Biochemist: The target is the LeuA allosteric (dimerisation) domain-containing protein of Gordonia, from the 2-isopropylmalate synthase family.

Its sequence is: MDWNGFTSTYAPEGSIRLGSWTIEPAARDQIDCRATLSIDDRTMSLHAKASGPISAMTSMLYDIGAPIQILSLHQRTSGDQVITFLLCENDDRQCWAAGFGASSDEASVNALIAGANRLLPTARL

The starting nanobody is: QLQLVESGGGLVQAGGSMRLSCAASRNFSRFEMGWHRQAPGKQRELVAKIFYRFDDYADSVKGRFTISRDNTKNTVYLQMNSLKVEDTAVYYCAAEDWFTSELYWGQGTQVTVSS

Predicted structure:
């Protein structure tokens, strides 16, 4: 397996894709997160108020029918990229997923979407 | 559980070449593979490491040693050229799981460079 094989395995593209997203501070140390998620050819605008970007995206994924639990999270840096590895669970199925980004939050959100795509390879919304 | 078995060590004259091999008991696609060495009375030191297209070398071996991997054979190699007496050490294969940071070691293979 080469690098492209590694990324296609643990950081696959799939039915769920992140479009734009914005984060603004909210009261009581929360954030107000807005994002567009595409599921196949459908695009949806979502928002969540949460303690952080991972919690917000988990809530948004739940709302579209892709509930994911995070069992383990590890991060590494490689050059100017951050890489997040998540052990994800939906029902009885588990997988590792990876996400890349310039920041910890970006890498983690991307890893979460990759996990949803690995565990739910065909979105049923 | 990952098991690592080194081979290819032995006696070689200064200026010579030698290739070490490290066989892994299973696929190591998510592991950063490396070679470390420990000379008598010294601390174990990194020699080289590789994760896909990302490699790194100790300054003392740059240009002389080359790390490579064959994922189809679950094997990592260390090609050592222009060997010096100071390269004499026990060489250890190492694997670090990039997902969990767990570290695995082989038993080591002796490399002796005679002048």
């Amino acid at each position: 397996m080469d690098w492209n094989g590694f990324t296609s395995t643990y950081a696959p593209e799939g039915s769920i894709r992140l479009g734009s997203w914005t984060i603004e501070p909210a009261a009581r140390d929360q954030i107000d997160c807005r994002a567009t998620l595409s599921i196949d050819d459908r695009t949806m605008s979502l928002h969540a108020k949460a303690s952080g970007p991972i919690s917000a995206m988990t809530s948004m994924l739940y709302d579209i029918g892709a509930p994911i639990q995070i069992l383990s999270l590890h991060q590494r840096t490689s050059g100017d990229q951050v890489i997040t590895f998540l052990l994800c669970e939906n029902d009885d199925r588990q997988c590792w997923a990876a996400g890349f980004g310039a920041s910890s939050d970006e890498a983690s959100v991307n890893a979460l979407i990759a996990g949803a795509n690995r565990l739910l390879p065909t979105a049923r919304l | 559980q990952l098991q690592l078995v080194e081979s290819g060590g032995g006696l070689v004259q200064a200026g010579g070449s030698m290739r070490l091999s490290c066989a892994a008991s299973r696929n190591f696609s998510r592991f950063e593979m490396g070679w470390h060495r420990q000379a008598p009375g010294k601390q174990r030191e990194l020699v080289a490491k590789i994760f896909y297209r990302f490699d790194d070398y100790a300054d003392s071996v740059k240009g002389r040693f080359t790390i490579s991997r064959d994922n189809t054979k679950n094997t990592v190699y260390l090609q050592m050229n222009s060997l010096k007496v100071e390269d004499t050490a026990v060489y250890y294969c190492a694997a670090e799981d990039w997902f969990t940071s767990e570290l695995y070691w082989g038993q080591g293979t002796q490399v002796t460079v005679s002048s």

Structural biologist: All the structures and effects here come from computation, and none from experiment.

Biochemist: Numbering sequentially along each chain, what does S101->G in the binder's CDR3 do?

Structural biologist: It is predicted to bind more tightly and becomes the baseline. Serine only grazes target R76, and glycine only grazes target H74, so the contacts don't explain the gain.

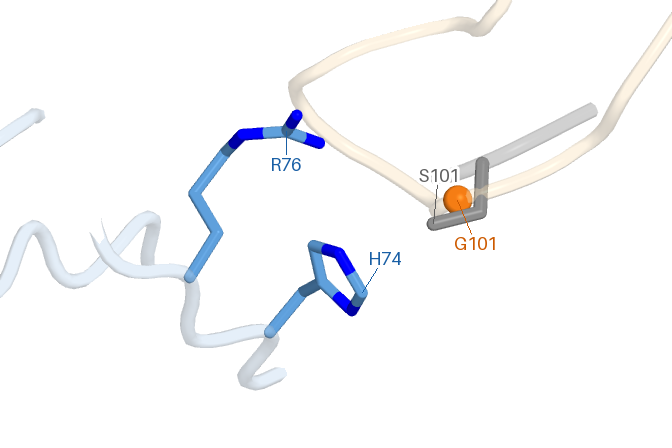
S101->G near target H74 and R76, with the old side chain gray, the new one orange and target residues blue. Here and below, any dashes link polar atoms that lie close in one sampled model; the text follows the consensus of the predictions, so the two can differ.

Biochemist: What about F54->L in CDR2?

Structural biologist: Predicted affinity is far lower. Phenylalanine rests against W3 in a target helix, whereas the leucine design has no reliable bound arrangement. Leucine is hydrophobic too, so the flat ring itself may matter.

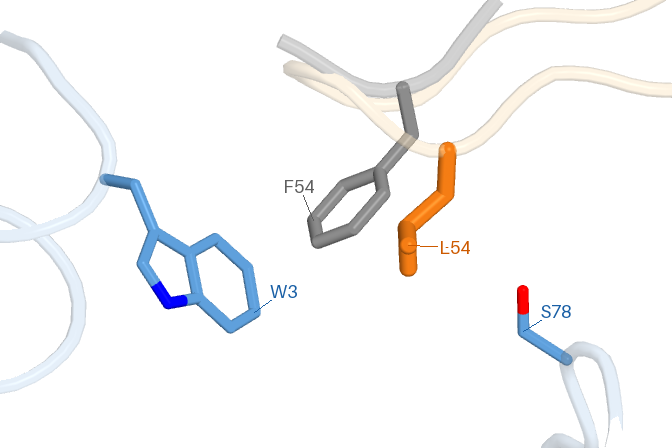
F54->L beside target W3 and S78.

Biochemist: And F54->V together with W98->Q in CDR3?

Structural biologist: The pair is predicted to be very damaging. It removes the rings lying against target W3 and the target's strand residues R76, I83 and F85, and the binder cannot be placed with confidence. This design doesn't separate the two effects.

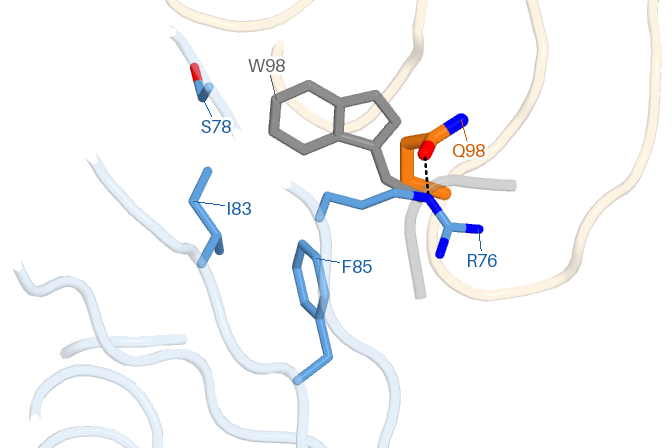
W98->Q with target R76, S78, I83 and F85.

Biochemist: How does W98->F fare alone?

Structural biologist: The modelled interaction gets much weaker, with no dependable pose. Aromatic character seems insufficient: covering target R76, I83 and F85 may take tryptophan's broader ring system.

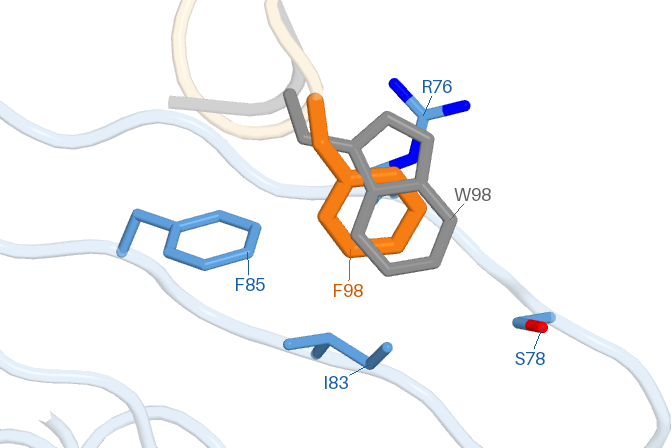
W98->F laid onto the earlier pose, with target R76, S78, I83 and F85.

Biochemist: What happens with W98->H and F99->M?

Structural biologist: That design is predicted to bind more weakly. Histidine keeps target R76 and F85 but loses I83, while methionine meets the same target residues as phenylalanine: F6, Y10, F85 and W96. The binder shifts, breaking its E96 salt bridge to target R76 and bringing its own positive K49 near that arginine, which may add to the cost.

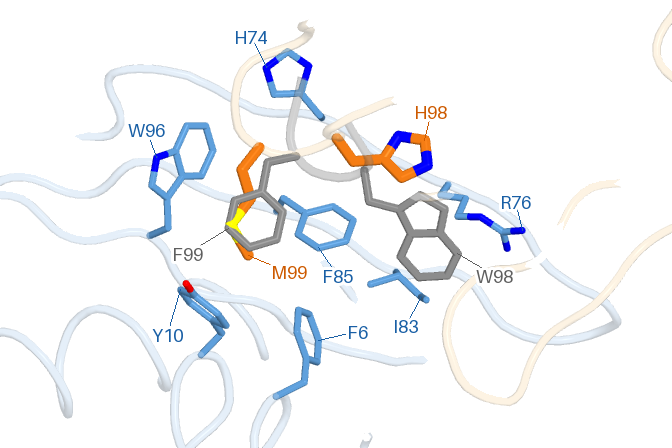
W98->H and F99->M among target F6, Y10, H74, R76, I83, F85 and W96.

Biochemist: What does Y52->I do in CDR2?

Structural biologist: It is predicted to be strongly deleterious. Tyrosine lies across target D2, W3 and F6, and no convincing complex emerges with isoleucine. A short, branched side chain probably cannot span that patch.

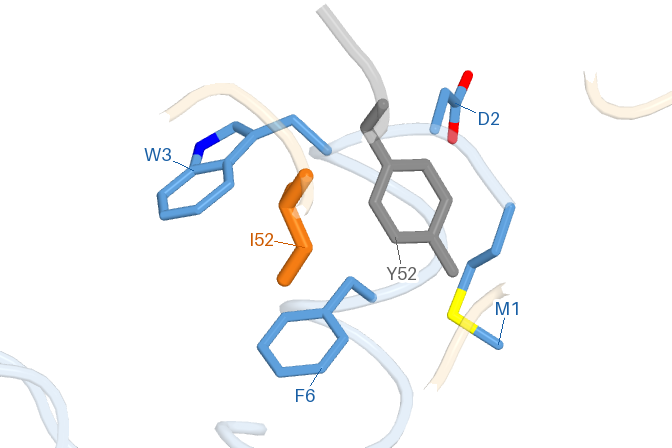
Y52->I beside target M1, D2, W3 and F6.

Biochemist: How about S29->D with R30->F in CDR1?

Structural biologist: Predicted affinity is higher, and both join G101 in the baseline. Serine only brushes target M1 and F6, whereas aspartate sits against M1 and hydrogen-bonds to its backbone. Arginine scarcely reaches target W96, whereas phenylalanine settles against target Y10 and F85, plausibly a better match for that aromatic surface.

The pose also moves. Binder F51 trades target W3 and F6 for I83, binder F99 leaves target F6, binder Y52 reaches target M1, and binder F54 gains a backbone hydrogen bond to target S78. Either mutation, or both, could be responsible.

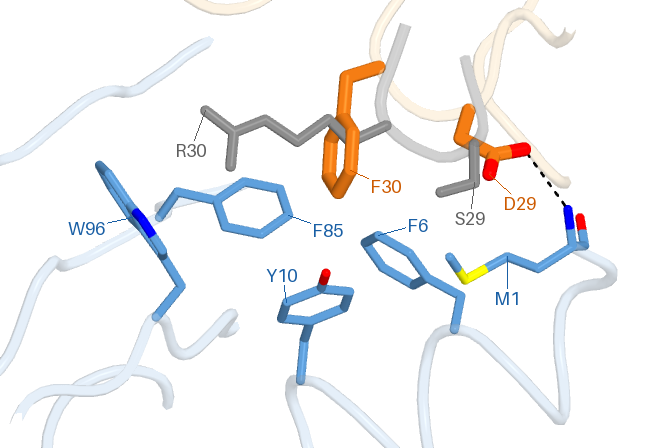
S29->D and R30->F with target M1, F6, Y10, F85 and W96.

Biochemist: What follows from F54->E plus F99->Y?

Structural biologist: Binding is predicted to be much weaker, and the pose becomes uncertain. In the baseline, binder F54 nestles among target W3, S78, Q81, I83 and F100, and binder F99 meets target H74, F85 and W96. A charge in the first, largely hydrophobic site is probably costly, though the added hydroxyl in the second could contribute.

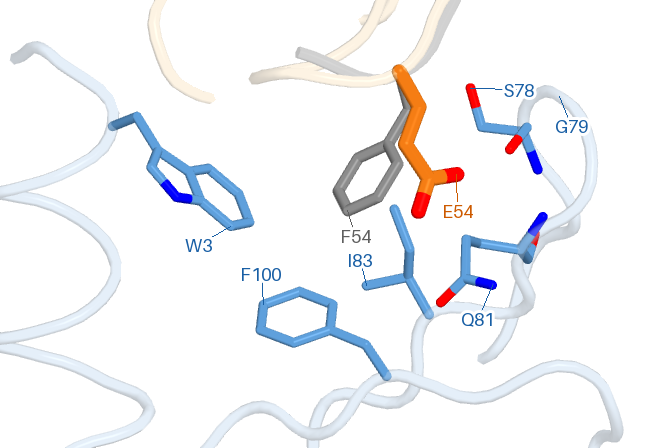
F54->E laid onto the earlier pose, with target W3, S78, G79, Q81, I83 and F100.

Biochemist: And D56->S in CDR2 with G101->S?

Structural biologist: Together they are predicted to be beneficial, and both enter the baseline. Binder position 56 only skims target G79 with either side chain. Glycine at 101 hardly touches target R76, but the restored serine now hydrogen-bonds to it. Serine's value may therefore depend on the shifted pose, although the gain could also come from position 56.

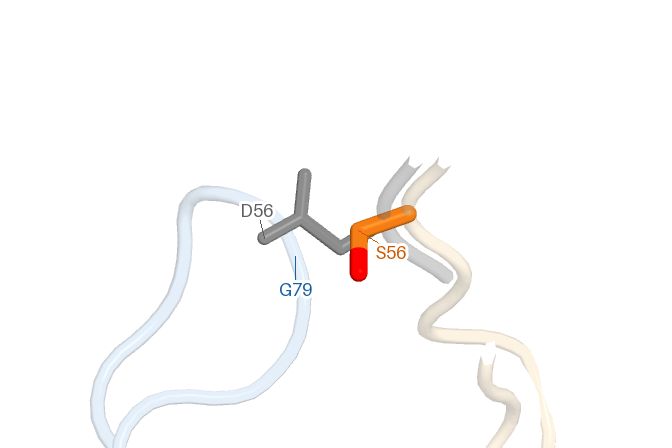
D56->S near target G79.

Biochemist: What about E96->Y and S101->D in CDR3?

Structural biologist: Predicted affinity falls sharply. The glutamate's salt bridge and the serine's hydrogen bond to target R76 both disappear, and the replacements merely graze target H74. Binder W98 also loses target I83. A negative charge at 101 apparently cannot stand in for the one at 96.

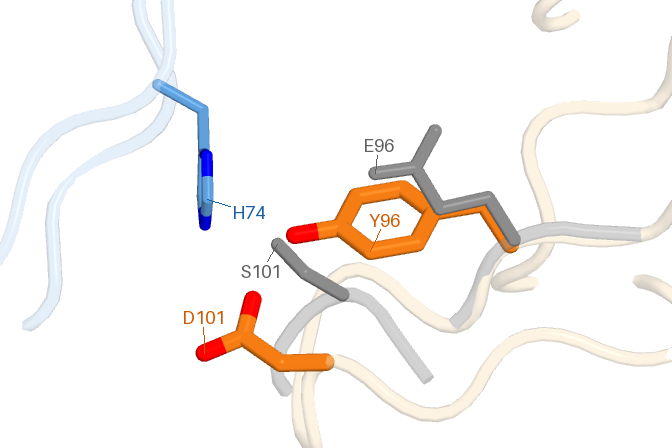
E96->Y and S101->D near target H74, with the old binder laid onto the new pose.

Biochemist: How does F99->R compare with the baseline?

Structural biologist: It is predicted to bind far more weakly. Arginine retains target W96 and makes a backbone hydrogen bond to target H74, but gives up phenylalanine's packing against target H74 and F85. A flexible, charged side chain seems a poor fit among these rings.

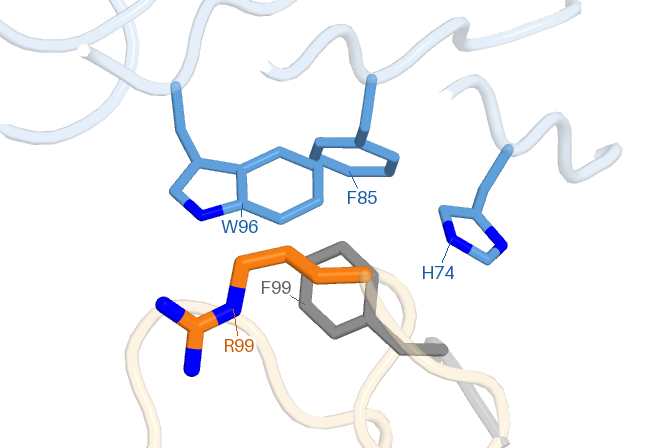
F99->R with target H74, F85 and W96.

Biochemist: What do Y52->M and R53->Y do together?

Structural biologist: They are predicted to be highly damaging. Baseline Y52 covers target M1, D2, W3 and F6, and binder R53 leans on target W3, while the variant has no trustworthy placement. Losing the ring at 52 would fit the isoleucine result, but position 53 may share the blame.

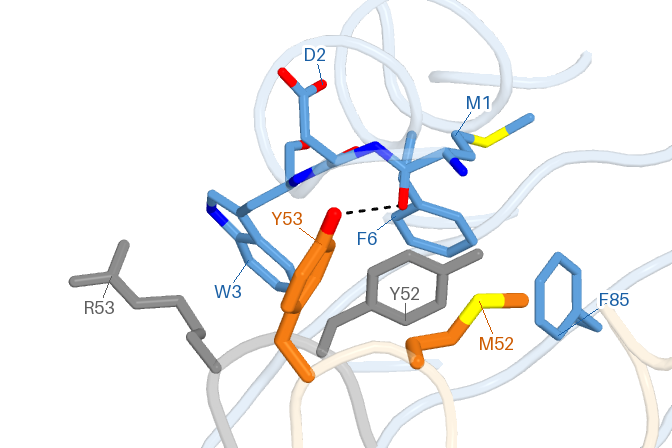
Y52->M and R53->Y with target M1, D2, W3, F6 and F85.

Biochemist: And R53->D with D55->Q, both in CDR2?

Structural biologist: The modelled interaction gets weaker. Position 53 still rests on target W3 and position 55 stays at the fringe of target G79, so the direct contacts explain little. Elsewhere, binder F51 gains target S78, but binder F54 and E96 lose their packing against target F100 and R76, respectively.

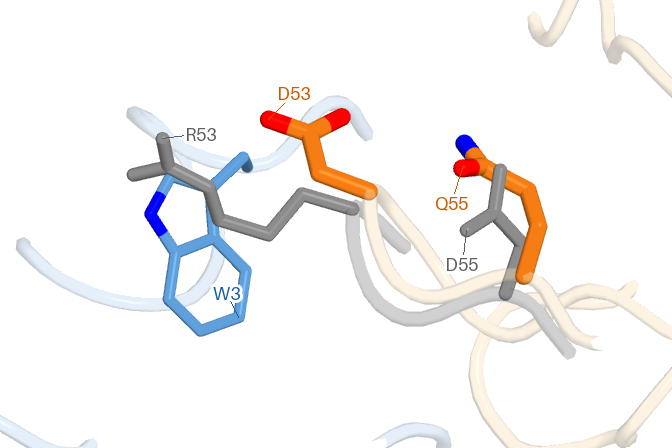
R53->D and D55->Q with target W3.

Biochemist: What does D29->Y do in CDR1?

Structural biologist: It gives much lower predicted affinity and no credible pose. Aspartate hydrogen-bonds to the backbone of target M1, and tyrosine may be too bulky to reproduce that close polar contact.

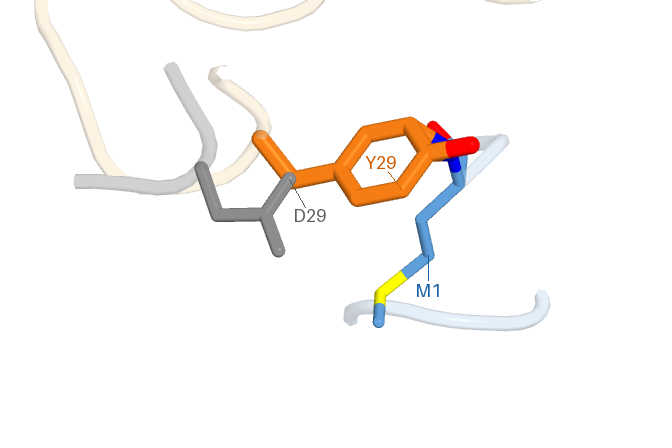
D29->Y beside target M1.

Biochemist: How about D97->I in CDR3?

Structural biologist: That is predicted to be severely deleterious, leaving the binding mode unresolved. Aspartate makes only glancing contact with target R76, so the interface doesn't explain it. It might help shape the loop that presents the binder's W98 and F99.

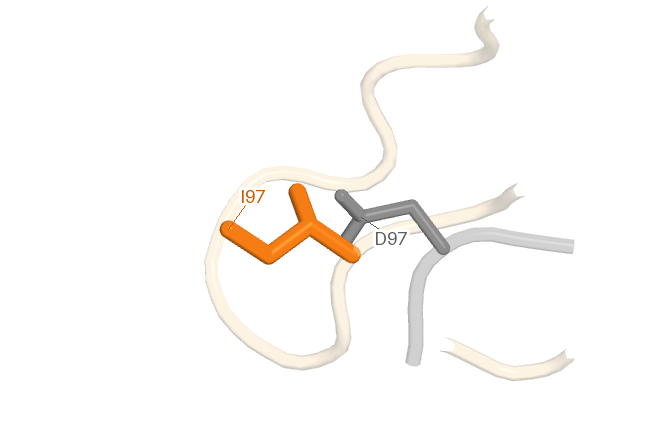
D97->I, with no target residue close enough to be drawn.

Biochemist: What happens with Y52->F and E96->Q?

Structural biologist: This design is predicted to bind more weakly. Phenylalanine keeps target M1, W3 and F6 but loses D2, and neutral glutamine cannot form the salt bridge to target R76. The binder's framework N71 also stops packing against target M1. Any of these losses could matter.

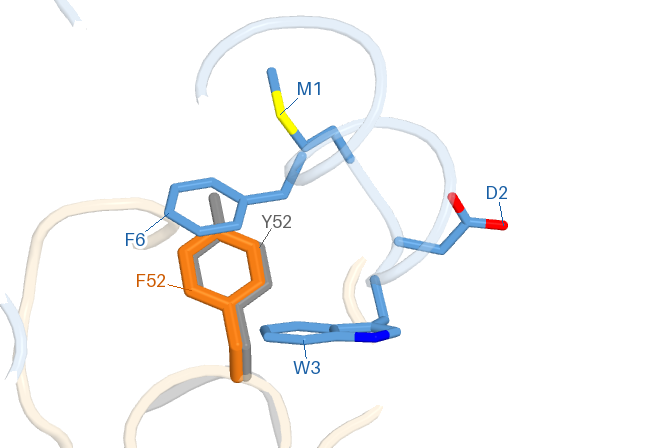
Y52->F with target M1, D2, W3 and F6.

Biochemist: And Y52->F with W98->F?

Structural biologist: The modelled interaction becomes far weaker. Position 52 again loses target D2, and position 98 loses target Q75, while keeping target H74, R76, I83 and F85. New backbone hydrogen bonds from CDR3 to target R76 and H74 don't appear to compensate. The result agrees with W98->F alone, though both mutations may contribute.

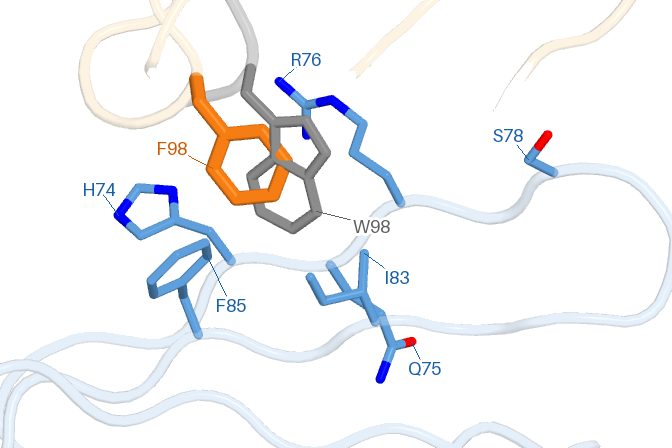
W98->F with target H74, Q75, R76, S78, I83 and F85.

Biochemist: Which design comes out best overall?

Structural biologist: The one carrying S29->D, R30->F and D56->S, with serine back at 101. It is predicted to bind far more tightly than the start, with moderate confidence in the modelled interface.

Its sequence is: QLQLVESGGGLVQAGGSMRLSCAASRNFDFFEMGWHRQAPGKQRELVAKIFYRFDSYADSVKGRFTISRDNTKNTVYLQMNSLKVEDTAVYYCAAEDWFTSELYWGQGTQVTVSS

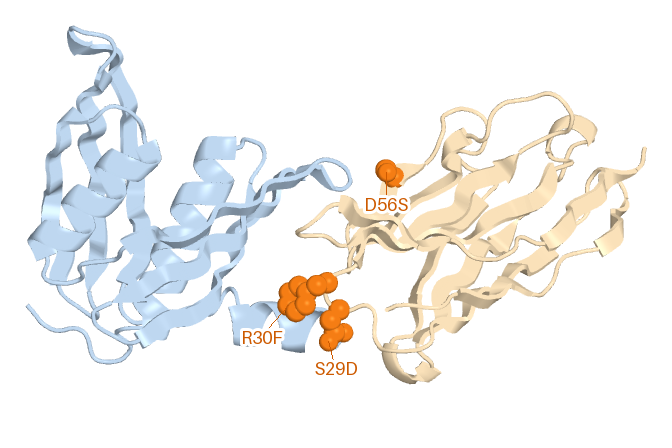
The whole final complex, with the target pale blue, the binder pale orange and the side chains that differ from the start as orange spheres.

Biochemist: So what does this target want from a binder?

Structural biologist: The predictions favor aromatic side chains covering its N-terminal helix and strands. Binder Y52 lies over target W3 and F6, and binder F54 links target W3 with I83 and F100. Binder W98 spans target H74, R76, I83 and F85, while binder F30, F51 and F99 also gather around target F85.

Around that core they favor well-placed polar groups: binder D29 and N71 at the backbone of target M1, and binder E32, E96 and S101 engaging target R76 through salt bridges and a hydrogen bond. Binder E32, F51 and N71 are never varied, so their roles rest on contacts alone.

In the binder, the predictions argue against smaller side chains at 52, 54 and 98, arginine at 99, tyrosine at 29 and combinations that remove the E96 charge. They also favor keeping its D97, despite how little that residue touches the target.